# Fitting an antibody Fv to an ASCH domain

The surface covered by this antibody Fv belongs to an ASCH domain-containing protein from the Terrabacteria group. It consists mostly of helices and loops, with aromatic side chains lying among charged ones.

Target sequence: MYGLFMIEPYGSLILDGFKSYDARSYSTNIRGKIAIIDSKTHLIKGYVTLTDVKEISFKEYVVWHNDAYKDFEIVNNQPSKKYYAWILEKPIKENKKIKVQRLSRNPWINLEGLNGNFEKK

Starting Fv: VH: QVQLVQSGAEMKKPGSSVKVSCKASGGTYDNYVIDWVRQAPGQGLEWMGGINFLYGSTKYAEKFQGRLTITADRATNTAYMELSSLRFEDTAIYYCARGGDRSVGGVPFAYWGQGTLVTVSS VL: DIVMTQSPLSLPVTPGEPASISCRSNQSLIRPGGIPRFNWYLQRPGQSPQVLIYFIKYRFPGVPDRFSGSGSGTDFTLKISRVEAEDVGVYYCMQSLQGPYTFGPGTKVDIK

A model of the two together, with the target as the first chain:
């Protein structure tokens, strides 16, 4: 199982069901159940199912990524040639304190490579 | 830990201009918005406009277009608003406000200055 | 412009009792897959406003857990489970979906 590091409040918004897409400037081939990990605390917040990745326009990216003030940056500057919507379904919250060691700036971590089976509860 | 400190109160005549400063400190992210919000005596809150502090891009409420100029000086971490052609109804407390920092970076008006009273009278 | 309304406009309270404030927008503040652009602010007497609740339900750091938010795309509620003396002031809802960003008229909470 892979984990994805996210800053708050975006991880909470996904796990509470408000945000069913995550808009990014890059694609991924990862599919299935993934962990959502708080970038600050490194605690697993919960799990979602990454079902699809769809290429989207810059205009769609701005709408999906939209923070009304922070879209100054996005609207006035297009730093990437391609944008993607990551489709997230079936959010499940994690109630246990499970901390992950972050070894790189990569937003992805392979949880199976950390002391065998990471899903022990 | 984010702090916003504004310039002092101003007494102005109708038709003049006022410039209010807002010095930001204590944040860790450079990409944030400073907004200006005013409150007339006994009234609610009115958004006037904002500036992205990193890129300098601005947005203005249509009501203030042509009279309001918002600028930023990154060297001093200070935003400014200048309101021209002042009227009696421009008497208000003028607040600057900043978006959140780090884990709350998407939260609007997360930190507020102390306010600057601008009184327009003859 | 997105119009925000609040009910009640004045709310006398007894310390220790619950309180509830309603806010309504004339347009949905939730876009599909988007961030809900609805927030609550408190202005205590003689003070600057402060953020309480962002994105409908999330408490800003340092806000006591007696404050809770809920809502849909157009109807929103702030609840105080047990009112304390320091909770007096004017509560504003606010939308940040589209400019001009607009506040509700405020709900003045005061001790009976």
């Amino acid at each position: 199982m892979y984990g994805l590091f996210m800053i708050e409040p975006y991880g909470s918004l996904i796990l509470d069901g408000f945000k069913s897409y995550d808009a990014r400037s890059y694609s991924t081939n990862i599919r299935g159940k993934i962990a959502i990990i708080d970038s600050k605390t490194h605690l697993i917040k919960g799990y979602v199912t990454l079902t699809d990745v769809k290429e989207i326009s810059f205009k769609e990216y701005v709408v999906w990524h939209n923070d009304a003030y922070k879209d100054f940056e996005i609207v006035n500057n297009q730093p990437s040639k391609k944008y993607y919507a990551w489709i997230l379904e079936k959010p499940i919250k994690e109630n246990k304190k499970i901390k992950v060691q972050r070894l790189s700036r990569n937003p992805w971590i392979n949880l199976e490579g950390l002391n065998g089976n990471f899903e022990k509860k | 830990q984010v702090q916003l400190v504004q310039s002092g109160a101003e007494m102005k005549k109708p038709g003049s201009s006022v410039k209010v400063s807002c010095k930001a400190s204590g944040g860790t992210y450079d990409n944030y918005v400073i907004d200006w919000v005013r409150q007339a005596p006994g009234q609610g809150l009115e958004w006037m406009g904002g500036i992205n502090f990193l890129y300098g891009s601005t947005k203005y409420a249509e009501k203030f277009q042509g009279r309001l100029t918002i600028t930023a000086d990154r060297a001093t971490n200070t935003a400014y608003m200048e309101l021209s052609s002042l009227r009696f109804e421009d008497t208000a407390i003028y607040y600057c406000a900043r978006g959140g920092d780090r884990s709350v970076g998407g939260v609007p008006f997360a930190y507020w200055g102390q306010g600057t009273l601008v009184t327009v009278s003859s | 412009d997105i119009v925000m309304t609040q009910s009640p406009l004045s709310l006398p309270v007894t310390p220790g009792e619950p309180a509830s404030i309603s806010c309504r927008s004339n347009q949905s503040l939730i876009r599909p897959g988007g961030i809900p652009r609805f927030n609550w602010y408190l202005q205590r007497p003689g003070q600057s406003p402060q953020v309480l609740i962002y994105f409908i339900k999330y408490r800003f750091p340092g806000v006591p857990d007696r404050f809770s938010g809920s809502g849909s795309g157009t109807d929103f509620t702030l609840k105080i489970s047990r009112v304390e003396a320091e909770d007096v002031g004017v509560y504003y809802c606010m939308q940040s979906l589209q400019g001009p960003y607009t506040f509700g008229p405020g709900t003045k909470v005061d001790i009976k």

All structures and binding outcomes here are computed predictions, and none comes from an assay. Numbering is sequential along each chain and follows no antibody scheme. Binder residues are marked VH or VL; unmarked residues belong to the target. Each step modifies the current lead, initially the starting Fv.

## VH CDR3 and its neighbouring loops

Step 1 is VH p.Gly105Ala + VL p.Ile56Ser. The starting Fv cannot be placed reliably on the target, so the original contacts are unknown. Predicted affinity is lower, and the start is retained. The variant's placement is also uncertain, leaving no structural explanation.

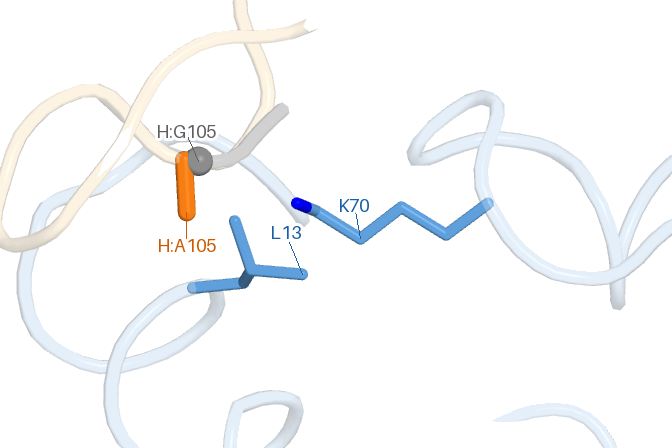
VH p.Gly105Ala with Leu13 and Lys70, the old binder overlaid on the new pose (old side chain gray, new orange, target blue). These views use one predicted model apiece and draw its polar contacts as dashes; the discussion ignores those that don't recur across predictions.

Step 2, VH p.Val33Thr + VH p.Gly106Phe, also alters residues with unknown contacts. Predicted affinity is higher, making this the current lead. VH Thr33 rests against Lys70, and VH Phe106 grazes Ile7 and Tyr10. Either substitution may help settle the pose.

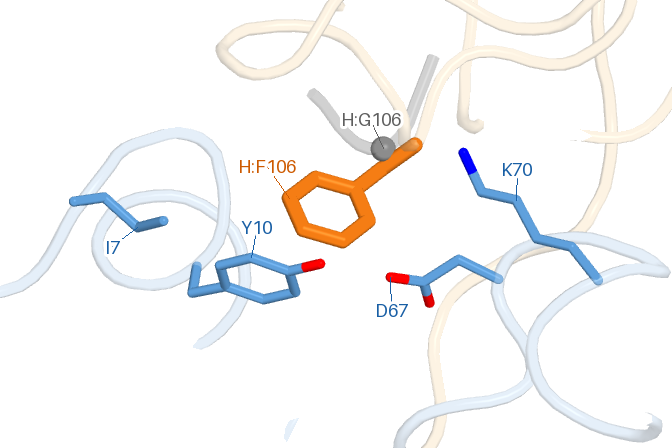
VH p.Gly106Phe with Ile7, Tyr10, Asp67 and Lys70.

In step 3, VH p.Gly99Gln replaces a glycine lacking any stable contact. Predicted affinity is higher, and the substitution is kept. The glutamine only brushes Ala68, so it may act by reshaping the loop: VH Arg102 now reaches Ile7, while VH Thr33 leaves Lys70.

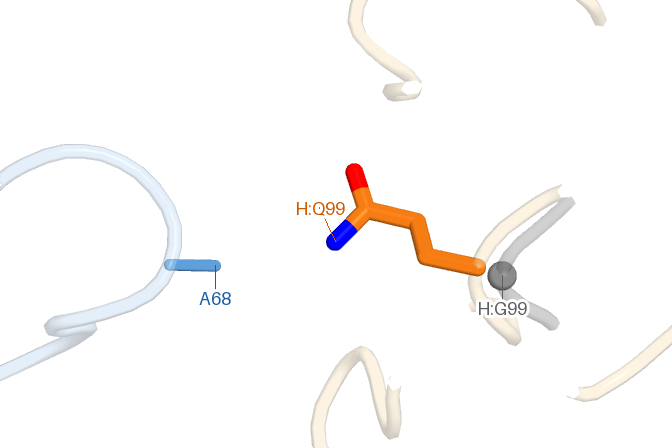
VH p.Gly99Gln beside Ala68.

## VL CDR2 opposite Asp16

Step 4 combines VL p.Arg31Gln + VL p.Lys57Ser. The arginine skims Val63; the lysine touches Phe18 and forms a salt bridge with Asp16, although it lies near Lys93. The pair has lower predicted affinity and is dropped. Neither replacement holds a contact, and the lost salt bridge is a plausible cost.

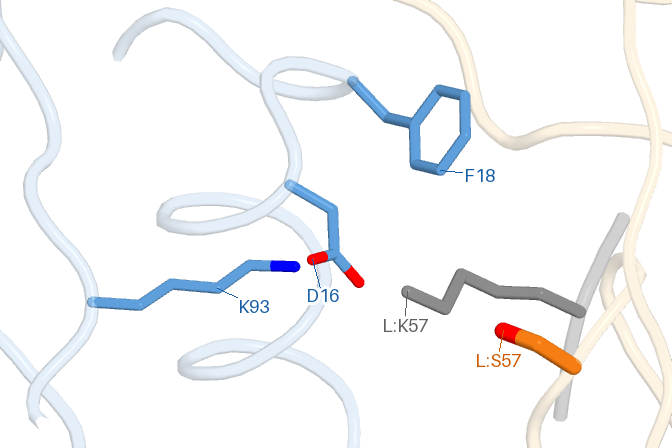
VL p.Lys57Ser with Asp16, Phe18 and Lys93.

Step 5, VL p.Tyr58Arg, changes a tyrosine that lies against Ser12 and Leu13 and hydrogen-bonds to Asp16 and the Ser12 backbone. Predicted affinity is much lower, so tyrosine stays. No reliable pose remains. Arginine could pair with aspartate, but apparently cannot replace the ring's fit against this helix.

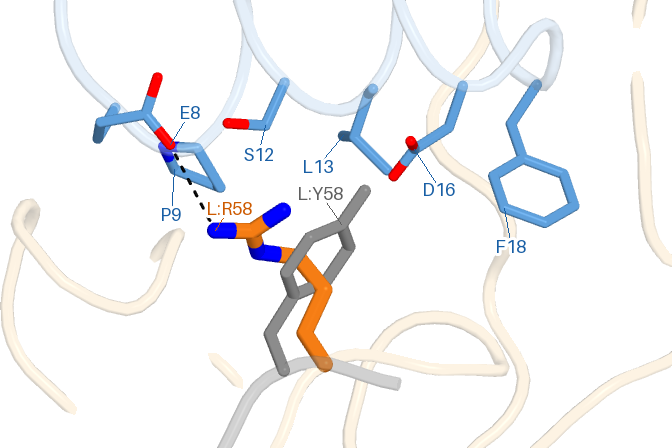
VL p.Tyr58Arg with nearby Ser12, Leu13 and Asp16.

## Around Tyr10, Asp67 and Phe72

Step 6 is VH p.Thr33Val + VH p.Asn52Leu + VH p.Arg102Glu + VL p.Arg37Gln. Beforehand, the threonine has no stable partner, the asparagine grazes Tyr69 and Phe72, VH Arg102 touches Ile7, and VL Arg37 pairs with Asp67. Predicted affinity is much higher, and all four carry forward.

VH Val33 and VH Leu52 now meet Phe72, and the leucine also covers Tyr69. VH Glu102 touches Ile7 and Tyr10, while Asp67 gains a hydrogen bond from VL Gln37 and a salt bridge from VL Arg31. Burying aromatic rings under nonpolar side chains probably helps, though no single substitution can be credited.

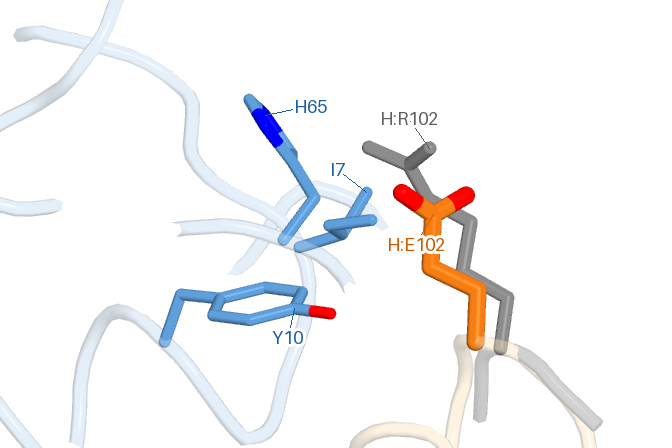
VH p.Arg102Glu with Ile7, Tyr10 and His65.

Step 7, VH p.Lys59Asn + VL p.Phe55Lys, changes a lysine that pairs with Asp71 and touches Phe72, and a phenylalanine resting on Leu13. With much lower predicted affinity, the variant is discarded. The asparagine bonds to the Asp71 backbone, but the salt bridge and the Leu13 contact vanish. Either loss could matter.

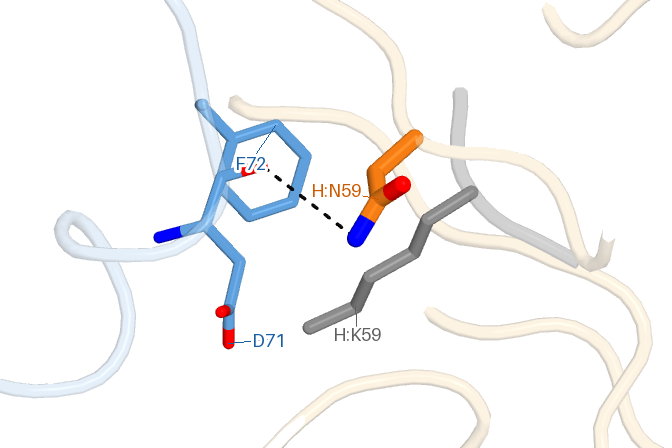
VH p.Lys59Asn with Asp71 and Phe72.

Step 8 introduces VH p.Leu52Pro + VH p.Ser103Asp. The leucine covers Tyr69 and Phe72; the serine skims Glu8 and Pro9. Predicted affinity is lower, and neither is kept. Proline meets Ile74 instead, and aspartate pairs with Lys40, gains that seemingly fail to offset the leucine's lost packing.

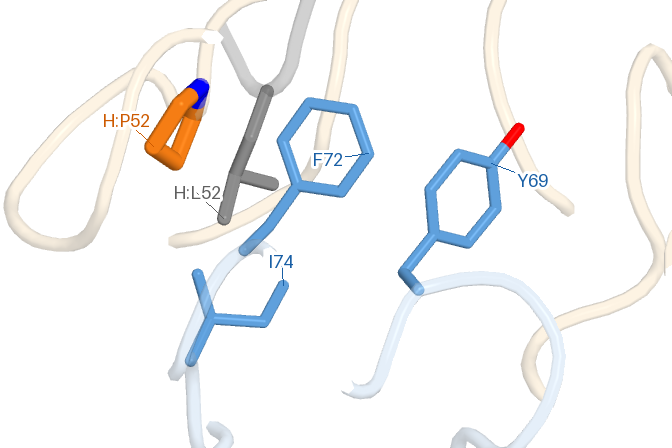
VH p.Leu52Pro with Tyr69, Phe72 and Ile74.

In step 9, VH p.Gly50Arg + VL p.Ile35Glu replaces a glycine just reaching Phe72 and an isoleucine against Lys19 and Asp67. Higher predicted affinity makes this the current lead. The arginine pairs with Asp71 and lies on Phe72; the glutamate pairs with Lys19 and touches Leu13. These gains may outweigh the glutamate's repulsion from nearby Asp67.

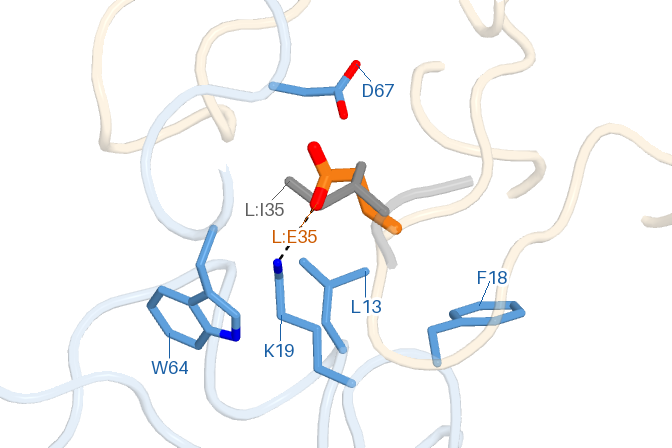
VL p.Ile35Glu with Leu13, Phe18, Lys19, Trp64 and Asp67.

Step 10 is VH p.Val33Tyr + VL p.Leu97Glu. The valine sits against Ala68 and Phe72, while the leucine brushes Lys70. Predicted affinity is much lower, and the current lead stands. The variant has no dependable pose; crowding by tyrosine is one possible cause.

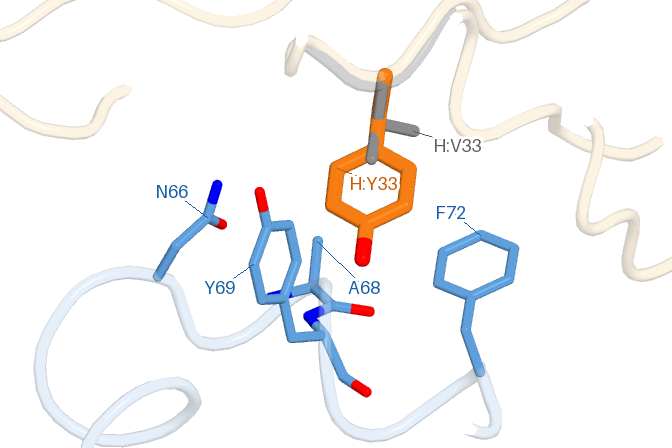
VH p.Val33Tyr overlaid on the earlier pose, with Asn66, Ala68, Tyr69 and Phe72.

## VH CDR3 and VL CDR1

Step 11, VH p.Val104Ile, enlarges a residue that scarcely reaches Pro9. Predicted affinity is essentially unchanged, so valine remains. Isoleucine makes the same glancing contact, suggesting that its extra carbon buries little.

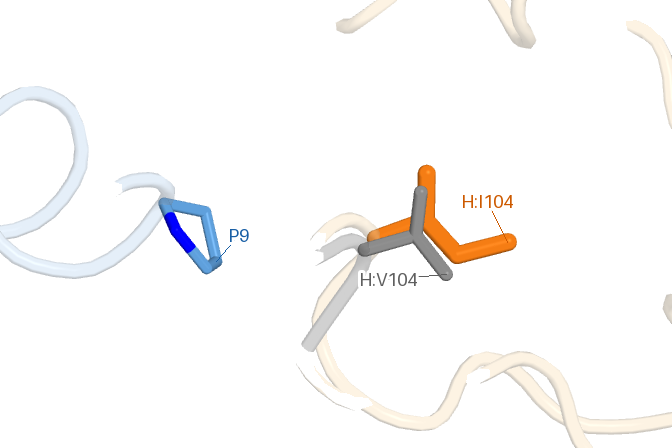
VH p.Val104Ile beside Pro9.

Step 12 joins VH p.Gln99Val + VL p.Gly33Gln. The original glutamine hydrogen-bonds to Asn66, and the glycine skims Phe18 through Tyr21, plus Trp64. Predicted affinity stays about level, and the pair is not adopted. VL Gln33 gains hydrogen bonds to Ser20, but those from VH to Asn66 and Tyr10 disappear, so the effects may cancel.

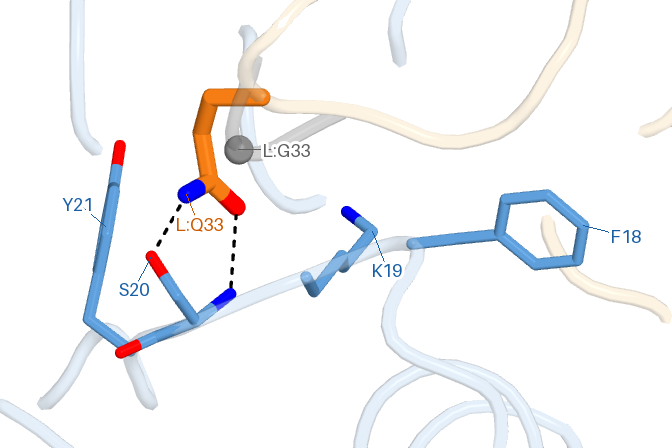
VL p.Gly33Gln with Phe18, Lys19, Ser20 and Tyr21.

## VH CDR2 and the VL face

Step 13 is VH p.Leu52Thr + VH p.Ser103Arg + VL p.Ser96Asn + VL p.Tyr101Asn. The VH residues cover Tyr69 and Phe72 and graze Glu8 and Pro9, respectively. VL Ser96 bonds through its backbone to Lys70, which VL Tyr101 touches while hydrogen-bonding to Asp71. The set is rejected with much lower predicted affinity. The first three replacements keep their partners, but VL Asn101 disengages and VH Lys59 loses Asp71, pointing to weakened contacts around that aspartate.

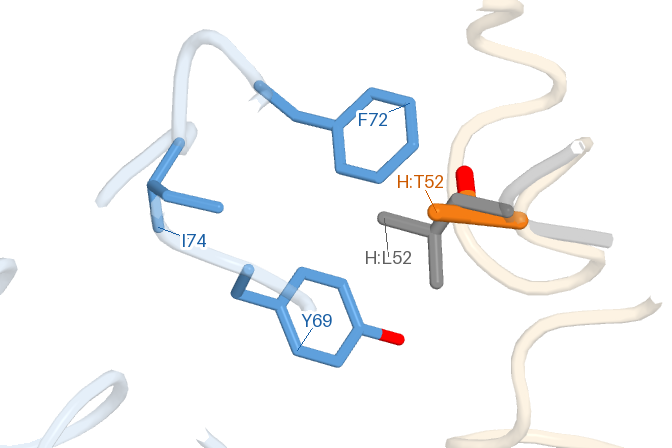
VH p.Leu52Thr with Tyr69, Phe72 and Ile74.

Step 14 is VH p.Glu102Tyr + VL p.Gln37Lys + VL p.Lys57Arg + VL p.Tyr58Phe. The original residues make polar contacts with Tyr10, Asp67, Asp16 and again Asp16. Predicted affinity is much lower, and none is retained. VL Lys37 and VL Arg57 form salt bridges and VL Phe58 preserves ring packing, but hydrogen bonds to all three target residues are gone, which may explain the decline.

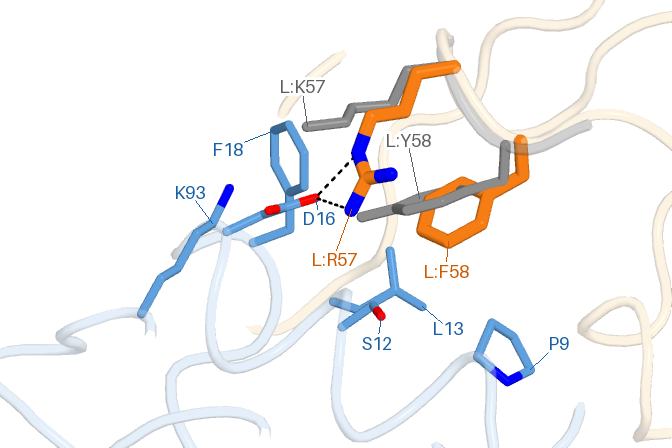
VL p.Lys57Arg + VL p.Tyr58Phe with nearby Ser12, Leu13, Asp16 and Lys93.

Step 15, VH p.Arg50Tyr + VL p.Gln37Arg, alters the arginine engaging Asp71 and Phe72 and the glutamine bonded to Asp67. Much lower predicted affinity leaves the current lead in place. The pose shifts, with tyrosine merely brushing Asp71 and the new arginine skimming Trp64 and Asn66. Losing bonds to both aspartates probably contributes.

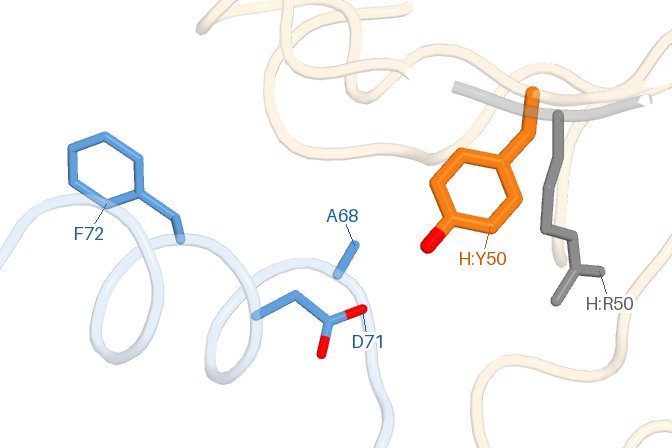
VH p.Arg50Tyr with Ala68, Asp71 and Phe72.

Step 16 is VH p.Leu52Tyr + VH p.Glu102Val + VH p.Ser103Tyr + VL p.Phe55Leu. In order, the old residues meet Tyr69 and Phe72; Ile7 and Tyr10; Glu8 and Pro9, faintly; and Leu13. Predicted affinity is much lower, and the set is dropped. VL Leu55 keeps Leu13, but VH Tyr52 loses Tyr69 and both VH CDR3 replacements disengage. Several losses likely add up.

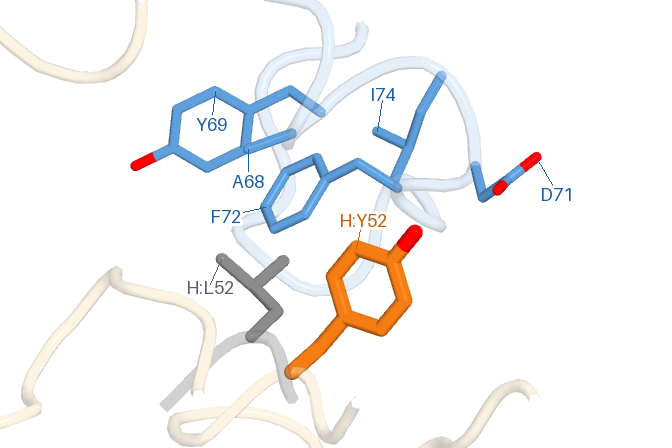
VH p.Leu52Tyr with nearby Tyr69, Asp71 and Phe72.

Step 17, VH p.Ser57Ala, removes the hydroxyl from a residue against Phe72. Predicted affinity hardly changes, and serine stays. Alanine preserves the contact, so the hydroxyl appears dispensable.

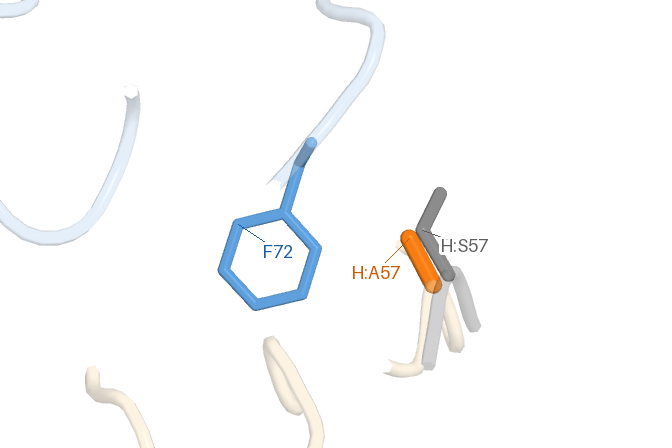
VH p.Ser57Ala beside Phe72.

## The whole interface

The best design is the current lead from step 9, with much higher predicted affinity than the start. It carries VH p.Gly50Arg + VH p.Asn52Leu + VH p.Gly99Gln + VH p.Arg102Glu + VH p.Gly106Phe + VL p.Ile35Glu + VL p.Arg37Gln.

Final Fv: VH: QVQLVQSGAEMKKPGSSVKVSCKASGGTYDNYVIDWVRQAPGQGLEWMGRILFLYGSTKYAEKFQGRLTITADRATNTAYMELSSLRFEDTAIYYCARQGDESVGFVPFAYWGQGTLVTVSS VL: DIVMTQSPLSLPVTPGEPASISCRSNQSLIRPGGEPQFNWYLQRPGQSPQVLIYFIKYRFPGVPDRFSGSGSGTDFTLKISRVEAEDVGVYYCMQSLQGPYTFGPGTKVDIK

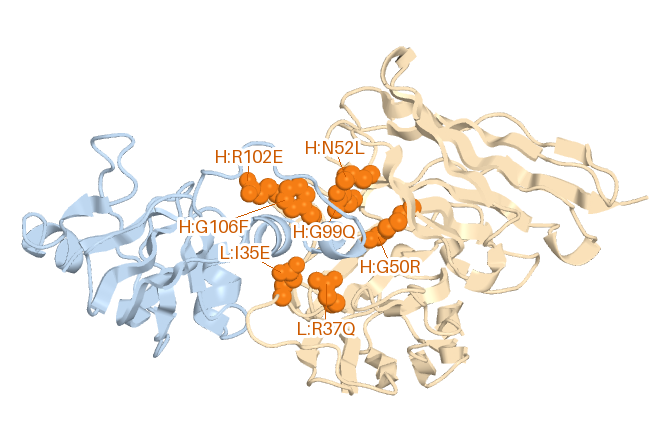
The final complex, with the target pale blue, the binder pale orange and side chains differing from the start as orange spheres.

The predictions favor aliphatic side chains, VH Val33 and VH Leu52, over the patch formed by Ala68, Tyr69 and Phe72. Rings supply further packing: VH Phe106 against His65 and Asn66, and VL Phe55 and VL Tyr58 against Leu13. Charged target residues suit complementary partners: VH Arg50, VH Lys59 and the VL Tyr101 hydroxyl at Asp71; VL Arg31 and VL Gln37 at Asp67; VL Lys57 and VL Tyr58 at Asp16; and VL Glu35 at Lys19. VH Gln99 and VH Glu102 add hydrogen bonds, while VH positions 57 and 104 tolerate the conservative changes tried.

The clearest substitution to avoid is arginine at VL 58. Less certainly, because the changes come in groups, the predictions disfavor a bulky residue at VH 33, replacing VH Leu52, and stripping polar partners from Tyr10 or the three aspartates.